Interviewer: What is the target, and where is the site?

Designer: It is a YbjN domain-containing protein from Sphingomonadales, possibly just one domain. The site spans strands, helices and loops, mixing hydrophobic and charged side chains. All structures and outcomes here are computed, with no affinity measurements behind them.

Interviewer: The target sequence is: MRTGLSIAIALAAGALSAPVHAQSSAGVTLDELAAAMGEHTSGVNRNNNDDGDVFFTGDMTGTDGDTYGIVAVPRDCTGAVPRCSVVTIYANFSWGDVDHATLAKLIDYNDTKVRGRAYAFGDSVGVDYQVFLGDGAGESYLSARIGEFGGVLADFVSHMKQ

The starting 81-residue minibinder is: MPKIIENMEEENLEPKEAFEAVFQALVKDEEDRRLLAEYVAELYKEKGKSKRALKLAKKAVKVNGGPNSELALEVFEEKLS

Predicted starting complex, target first:
């Protein structure tokens, strides 16, 4: 038997290309999520919360030219090598006092904007977006949606500063 | 016509993009949420993808739960079944 490097390369290629599970409608692997994040962000990190749930962080340049920290959370994951059929992408912004005027802006965002959902959390505001995967929507589809989130970020920031 | 639907029509989204853009939407008025769900369901129906739309709506209820996703599924079942 060859060294672990040779076996790992062959097993990774075989495992990633295994015909039955590669056809699954169950979504993307965590490695595929990391790759999609890496196409649009810098400093991609895989993290675990206190409960052991995985999430990814990275820095994205919005269509306005500013840099934003974003988070991607894989959801609806199944199997021993998890495949996840939903990814939630979000960004939080320190705001200070989330007063009535701020809440009205969040409500107006949600009543008018096609992409993203605005929210308040403590003294922060934010915007999120859910991507649904499986049945032909895989890593490439996820990458396109992550890329589009740069426009969502710029729109949200502009909306809140009015 | 709700402003969000007008804006979505201007973008000419594919059905799945429209689903992701507004499904689970927090549009304040419940009747506007129904109209939005009807609009998205019709996009799928026009493309002959009714079964796919129902499957996706059921996944959304499983993942998110709550009254917004349940309302959207109710509309999808009414319009696409």
């Amino acid at each position: 038997m060859r060294t672990g490097l040779s076996i790992a390369i062959a097993l990774a290629a075989g495992a990633l290309s295994a015909p039955v599970h590669a056809q699954s409608s169950a979504g993307v692997t965590l490695d595929e999520l990391a790759a999609a994040m890496g196409e649009h962000t810098s400093g991609v990190n895989r993290n675990n919360n206190d409960d052991g749930d995985v999430f990814f962080t990275g820095d994205m340049t919005g269509t306005d030219g500013d840099t934003y920290g974003i988070v991607a959370v894989p959801r609806d994951c199944t199997g021993a090598v998890p495949r996840c059929s939903v990814v939630t992408i979000y960004a939080n912004f320190s705001w200070g006092d989330v007063d009535h005027a701020t809440l009205a802006k969040l409500i107006d965002y949600n009543d008018t904007k096609v992409r993203g959902r605005a929210y308040a959390f403590g003294d922060s505001v934010g915007v999120d977006y859910q991507v649904f995967l499986g049945d032909g929507a895989g890593e490439s589809y996820l990458s396109a949606r992550i890329g589009e989130f740069g426009g969502v970020l710029a729109d949200f920031v502009s909306h809140m500063k009015q | 016509m709700p402003k969000i639907i007008e804006n979505m029509e201007e973008e000419n989204l594919e059905p799945k993009e429209a689903f992701e853009a507004v499904f689970q939407a927090l549009v304040k008025d419940e009747e506007d949420r129904r109209l939005l769900a009807e609009y998205v369901a019709e996009l799928y129906k026009e493309k002959g993808k009714s079964k796919r739309a129902l499957k996706l709506a059921k996944k959304a209820v499983k993942v998110n739960g709550g009254p917004n996703s349940e309302l959207a599924l109710e509309v999808f079942e009414e319009k696409l079944s």

Say we engineer E20R/R52Y into the binder. Glu20 hydrogen-bonds to target Tyr141 and the Phe132 backbone; Arg52 grazes target Asp135. Predicted gain, loss, or no real change?

Designer: A large loss, with no reliable pose. Arginine probably cannot replace glutamate as a hydrogen-bond acceptor.

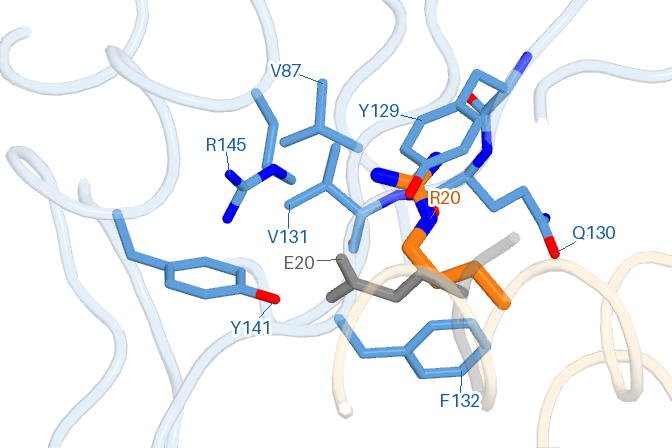
E20R (old side chain gray, new orange) overlaid on the earlier pose, near target Phe132 and Tyr141 (blue). Only one of the repeated predictions is pictured each time, with dashes for its possible hydrogen bonds; the text counts only contacts that most of the models share.

Interviewer: Binder Phe19 and Ala60 both rest against target Phe132. Label F19V/A60R as a predicted gain, loss, or neutral.

Designer: A large loss; no dependable pose emerges. Shrinking one hydrophobic neighbor and charging another may spoil the packing around that ring.

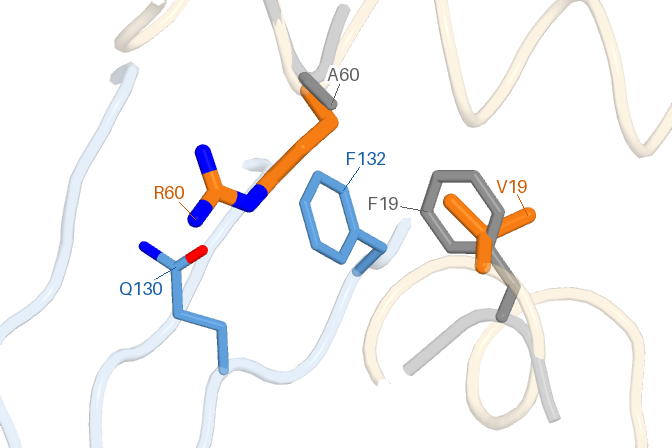
F19V/A60R overlaid near target Gln130 and Phe132.

Interviewer: Does L26Q/A60V sacrifice predicted strength? Binder loop residue Leu26 touches target Asn110 and Arg117; Ala60 meets Phe132.

Designer: No, strength improves, making this the running best. Both positions keep their partners, binder Glu20 and Phe23 now pack against Phe132, and binder Glu17 reaches target Arg115. Glutamine may suit its polar neighbors while valine adds hydrophobic surface.

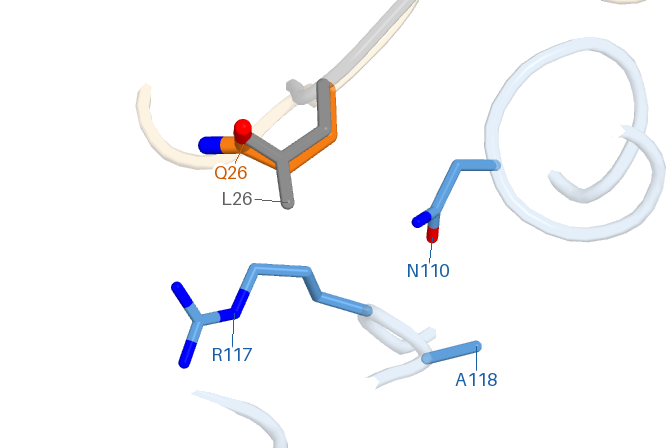
L26Q beside target Asn110 and Arg117.

Interviewer: With those carried forward, say we introduce E17D/V63N. Binder Glu17 forms salt bridges with target Arg115 and Arg145; Val63 touches target Asp76. How does predicted binding move?

Designer: Sharply down, without a trustworthy pose. Aspartate may be too short to span the arginines, though Asn63 could share the blame.

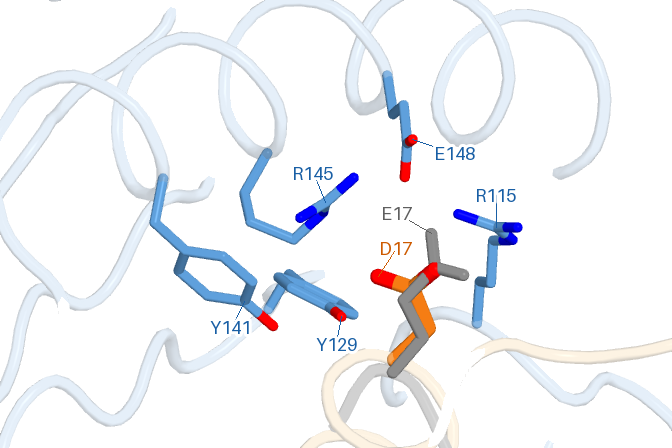
E17D overlaid near target Arg115 and Arg145.

Interviewer: Label the prediction for I4S/E17Q. Binder Ile4 lies against target Thr112, Lys113 and Val114; Glu17 holds those arginines.

Designer: A large loss, with no reliable pose. Removing hydrophobic bulk and negative charge probably weakens both attachments.

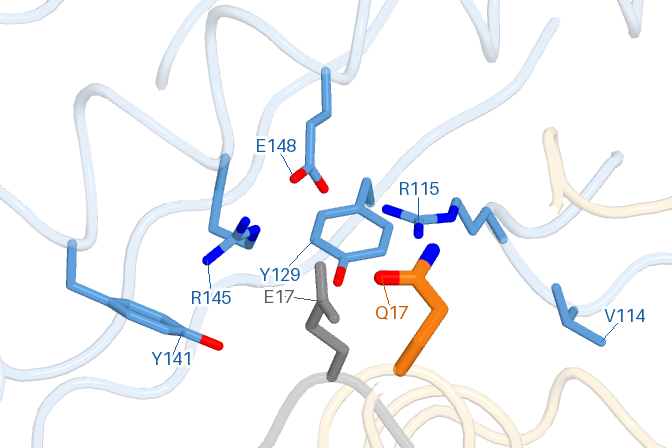
E17Q overlaid near target Arg115 and Arg145.

Interviewer: Does E20H/N64Q sacrifice predicted strength? Binder Glu20 now hydrogen-bonds to target Tyr129, Tyr141 and the Phe132 backbone, and Asn64 to target Arg75 and Gln130.

Designer: Yes, heavily. His20 keeps Tyr141 but trades the Phe132 backbone for Gln130's, and Gln64 makes only glancing contact. Histidine seems a poor substitute for the carboxylate.

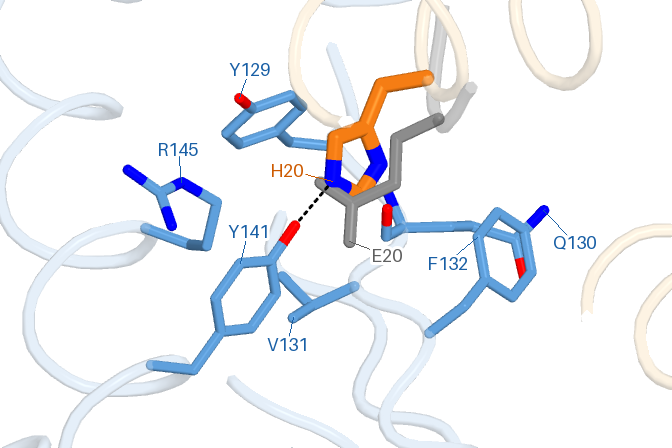
E20H among target Tyr129, Gln130 and Tyr141.

Interviewer: Say we make K16R/K59D. Binder Lys16 engages target Asp135, Tyr141 and the Phe132 backbone; Lys59 touches target Gly134. Any predicted change?

Designer: No real change, so the running best stays. Arg16 bonds to the Phe132 and Gly134 backbones, while Asp59 has no lasting contact. Binder Arg52 takes over the Asp135 salt bridge, perhaps compensating.

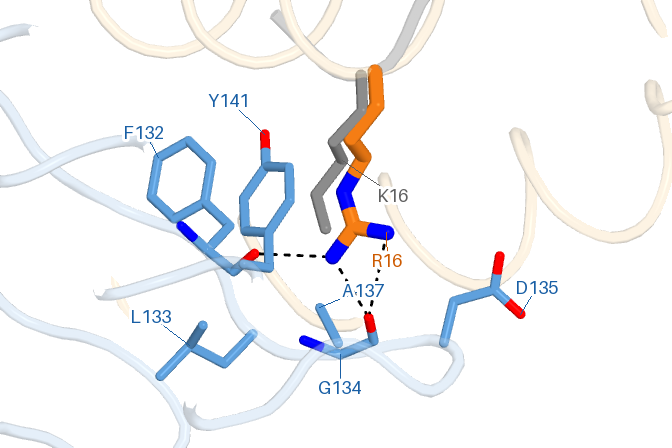
K16R near target Phe132, Gly134 and Asp135.

Interviewer: Label the prediction for K3L/E20V. Binder Lys3 touches target Thr112; Glu20 bonds to the tyrosines.

Designer: A large loss, and the pose is uncertain. Valine's side chain cannot hydrogen-bond, a likely cause.

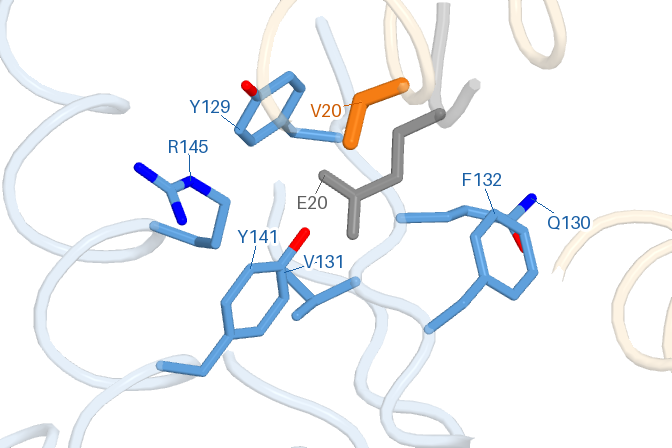
E20V near target Tyr129 and Tyr141.

Interviewer: Does E20D/F23Y sacrifice predicted strength? Both original residues, on the binder's second helix, pack against target Phe132.

Designer: Yes, it falls. Asp20 retains only the Tyr141 bond, and Tyr23 just brushes Phe132. The acid apparently needs glutamate's reach.

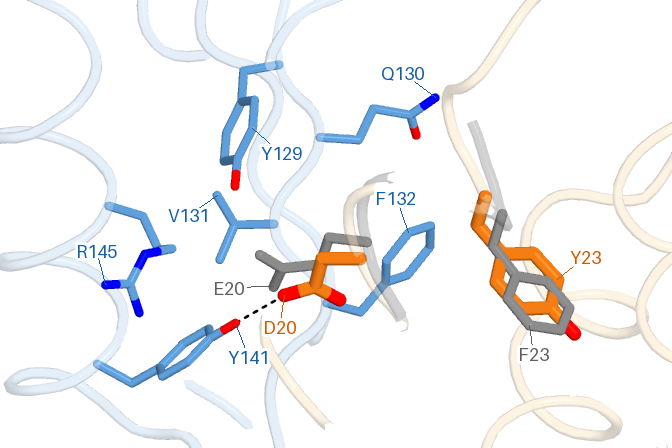
E20D/F23Y near target Phe132 and Tyr141.

Interviewer: Say we try M8T/Q26L. Binder Met8 covers target Val114; Gln26 meets target Asn110 and Arg117. What is predicted?

Designer: A large loss, with no dependable pose. The starting design docks with Leu26, so I suspect the shorter Thr8, but this step cannot separate them.

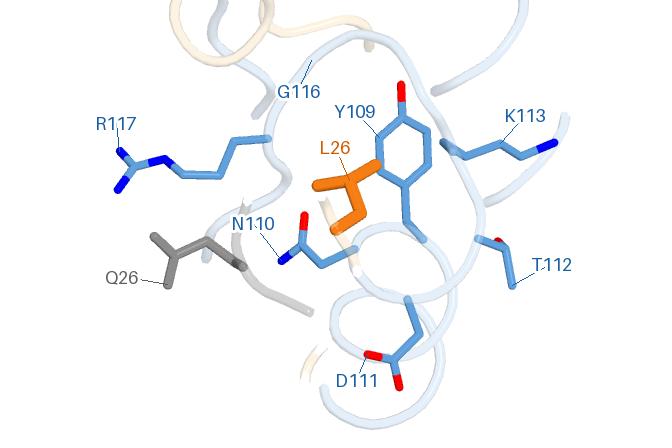
Q26L overlaid near target Asn110 and Arg117.

Interviewer: Label the prediction for K3T/K28N. Binder Lys3 touches target Thr112, and Lys28's backbone bonds to target Asp111.

Designer: A loss. Both contacts survive, so they explain little. Removing positive charge near Asp111 might matter.

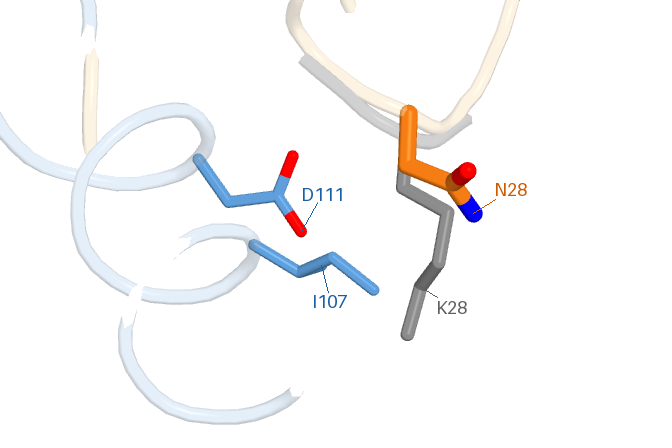
K28N near target Ile107 and Asp111.

Interviewer: Does E20Q/K28L sacrifice predicted strength? These binder positions hold the target's tyrosines and Asp111, respectively.

Designer: Yes, greatly. Gln20 bonds to the target backbone but abandons the tyrosines, while Leu28 adds packing against target Ile107. Glutamate's length without its charge seems insufficient.

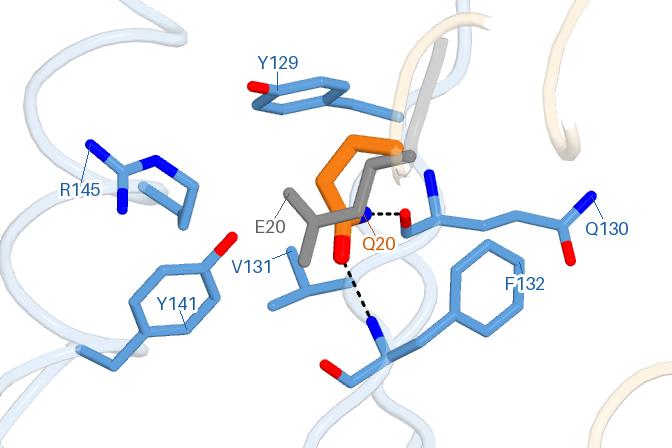
E20Q near target Tyr129, Phe132 and Tyr141.

Interviewer: Say we introduce E11D/E20M. Binder Glu11 touches target Val114 and pairs with Arg115; Glu20 holds the tyrosines. Predicted gain or loss?

Designer: A large loss. Asp11 keeps Arg115 but leaves Val114. Met20 packs against target Tyr129, Phe132 and Arg145, which apparently cannot replace hydrogen bonding.

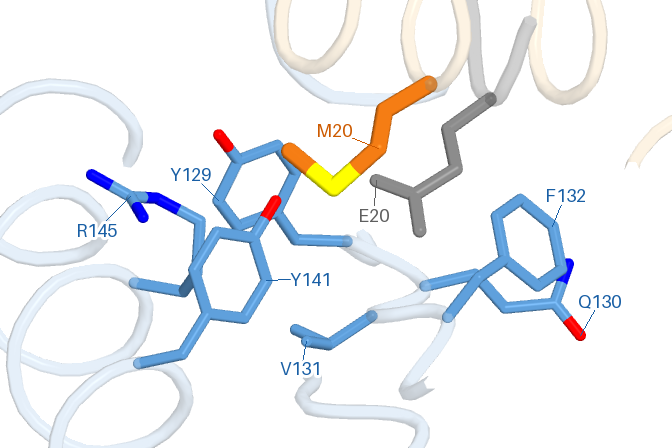
E20M among target Tyr129, Phe132 and Arg145.

Interviewer: Label the prediction for Q24K/K28L. Binder Gln24 bonds to target Gln130's backbone, and Lys28's backbone to Asp111.

Designer: A large loss. Lys24 turns to the target's Lys113 and Gly116 backbones, and Leu28 hardly reaches Asp111. Lysine may sit badly beside target Arg117.

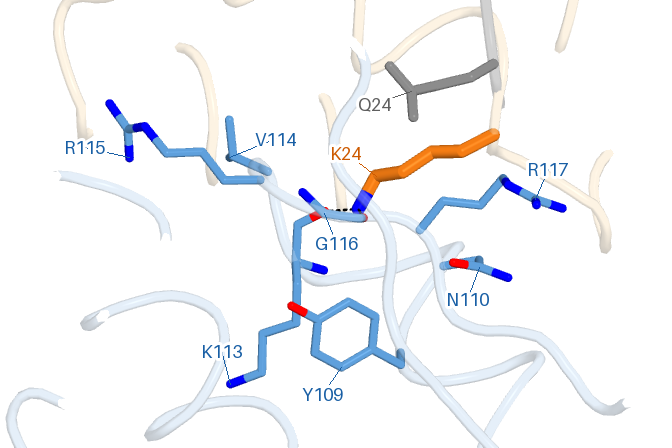
Q24K near target Lys113, Gly116 and Arg117, with the old binder overlaid.

Interviewer: Does E17Q/F19L sacrifice predicted strength? Binder Glu17 pairs with the target arginines; Phe19 meets target Phe132.

Designer: Yes, severely. Gln17 bonds to target Glu148 but forms no salt bridges, and Leu19 lacks lasting contact. Both the charge and the ring may matter.

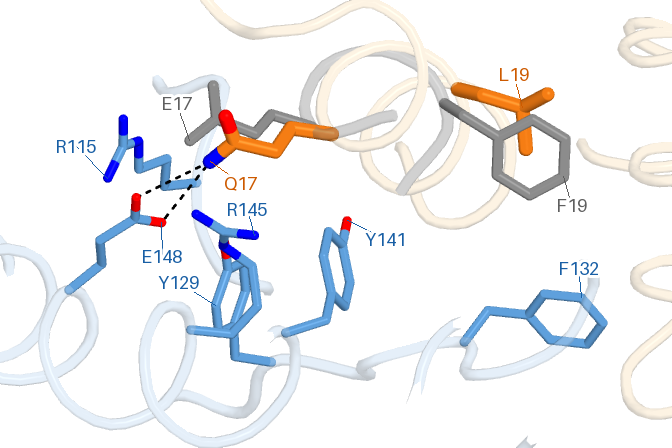
E17Q/F19L near target Phe132, Arg145 and Glu148.

Interviewer: Say we make E17D/K59E. Binder Glu17 spans target Arg115 and Arg145; Lys59 touches target Gly134. How does predicted binding move?

Designer: Down. Asp17 keeps only Arg145, again suggesting insufficient reach. Glu59 skims Gly134 and the like-charged target Asp135.

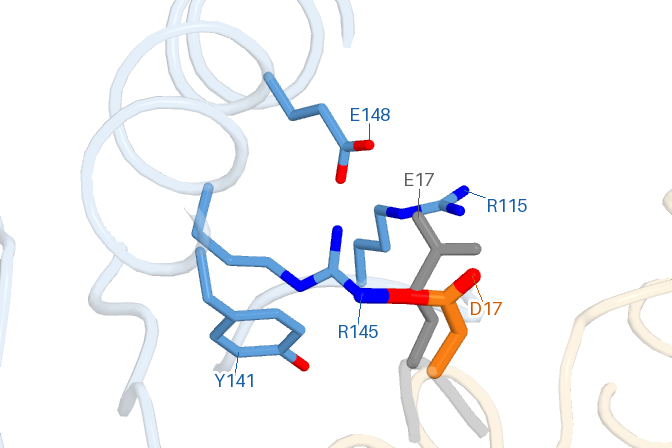
E17D near target Arg115 and Arg145.

Interviewer: Label the prediction for K16Q/K28Q. These binder lysines contact target Asp135 and Asp111, respectively, and Lys16 also holds Phe132.

Designer: A large loss. Gln16 keeps the Phe132 backbone bond without the salt bridge, while Gln28 gains contacts with Asp111 and Ile107. Losing positive charge beside these acids may outweigh that.

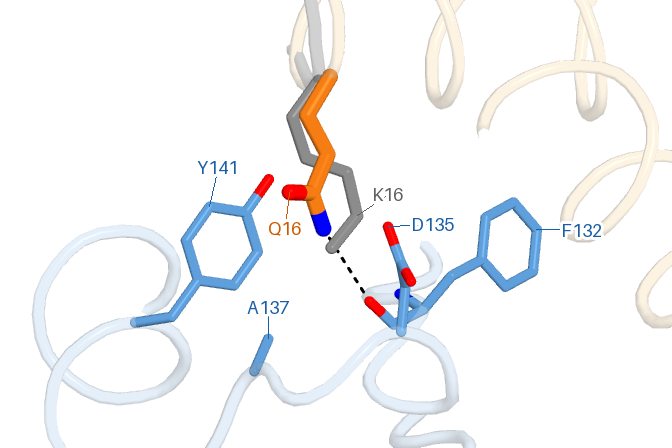
K16Q near target Phe132 and Asp135.

Interviewer: Does R52K/N64L sacrifice predicted strength? Binder Arg52 grazes target Asp135; Asn64 bonds to target Arg75 and Gln130.

Designer: No, strength improves, giving a new running best. Lys52 still only grazes Asp135, while Leu64 exchanges its hydrogen bonds for packing against target Phe132. Covering that ring is the likelier reason, though neither edit is isolated.

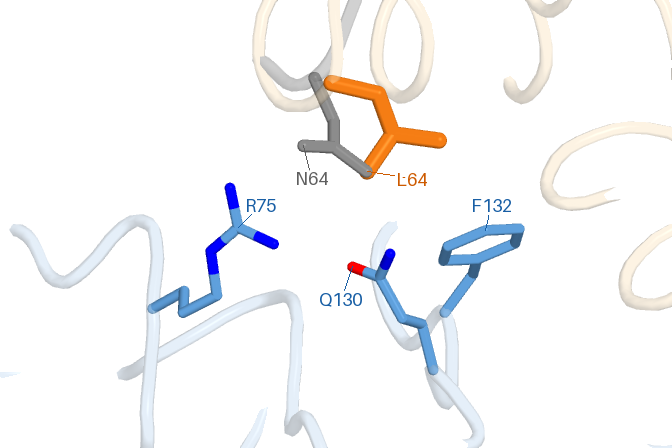
N64L near target Arg75, Gln130 and Phe132.

Interviewer: Which design is best overall?

Designer: The one carrying L26Q/R52K/A60V/N64L, predicted to bind far better than the start, with a confidently modelled interface: MPKIIENMEEENLEPKEAFEAVFQAQVKDEEDRRLLAEYVAELYKEKGKSKKALKLAKKVVKVLGGPNSELALEVFEEKLS

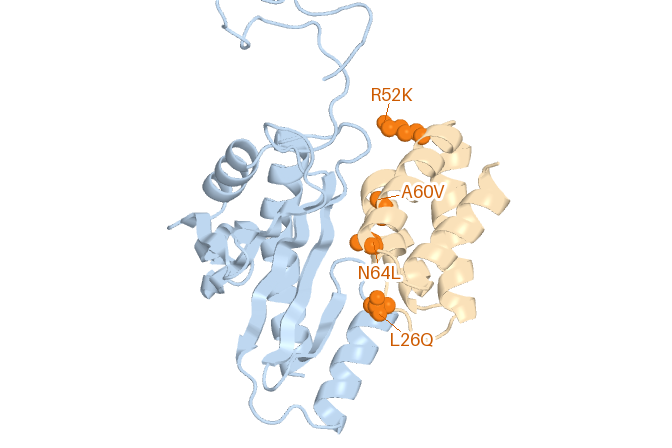
The final complex, target pale blue and binder pale orange, with changed side chains as orange spheres.

Interviewer: What does this target want from a binder?

Designer: The edits come in pairs, so individual roles are inferred. The predictions favor surrounding target Phe132 with hydrophobic side chains: binder Phe19, Phe23, Val60 and Leu64. They favor full-length acids, with binder Glu20 bonding to target Tyr129 and Tyr141, and Glu17 spanning Arg115 and Arg145.

On the binder's first helix, Ile4, Met8 and Glu11 cover target Val114. Binder positions 16 and 28 appear to prefer positive charge, near target Asp135 and Asp111, while glutamine suits 24 and 26. The predictions discourage shortening or neutralizing Glu17 and Glu20, shrinking the hydrophobic contacts, or putting charge into the cluster around Phe132.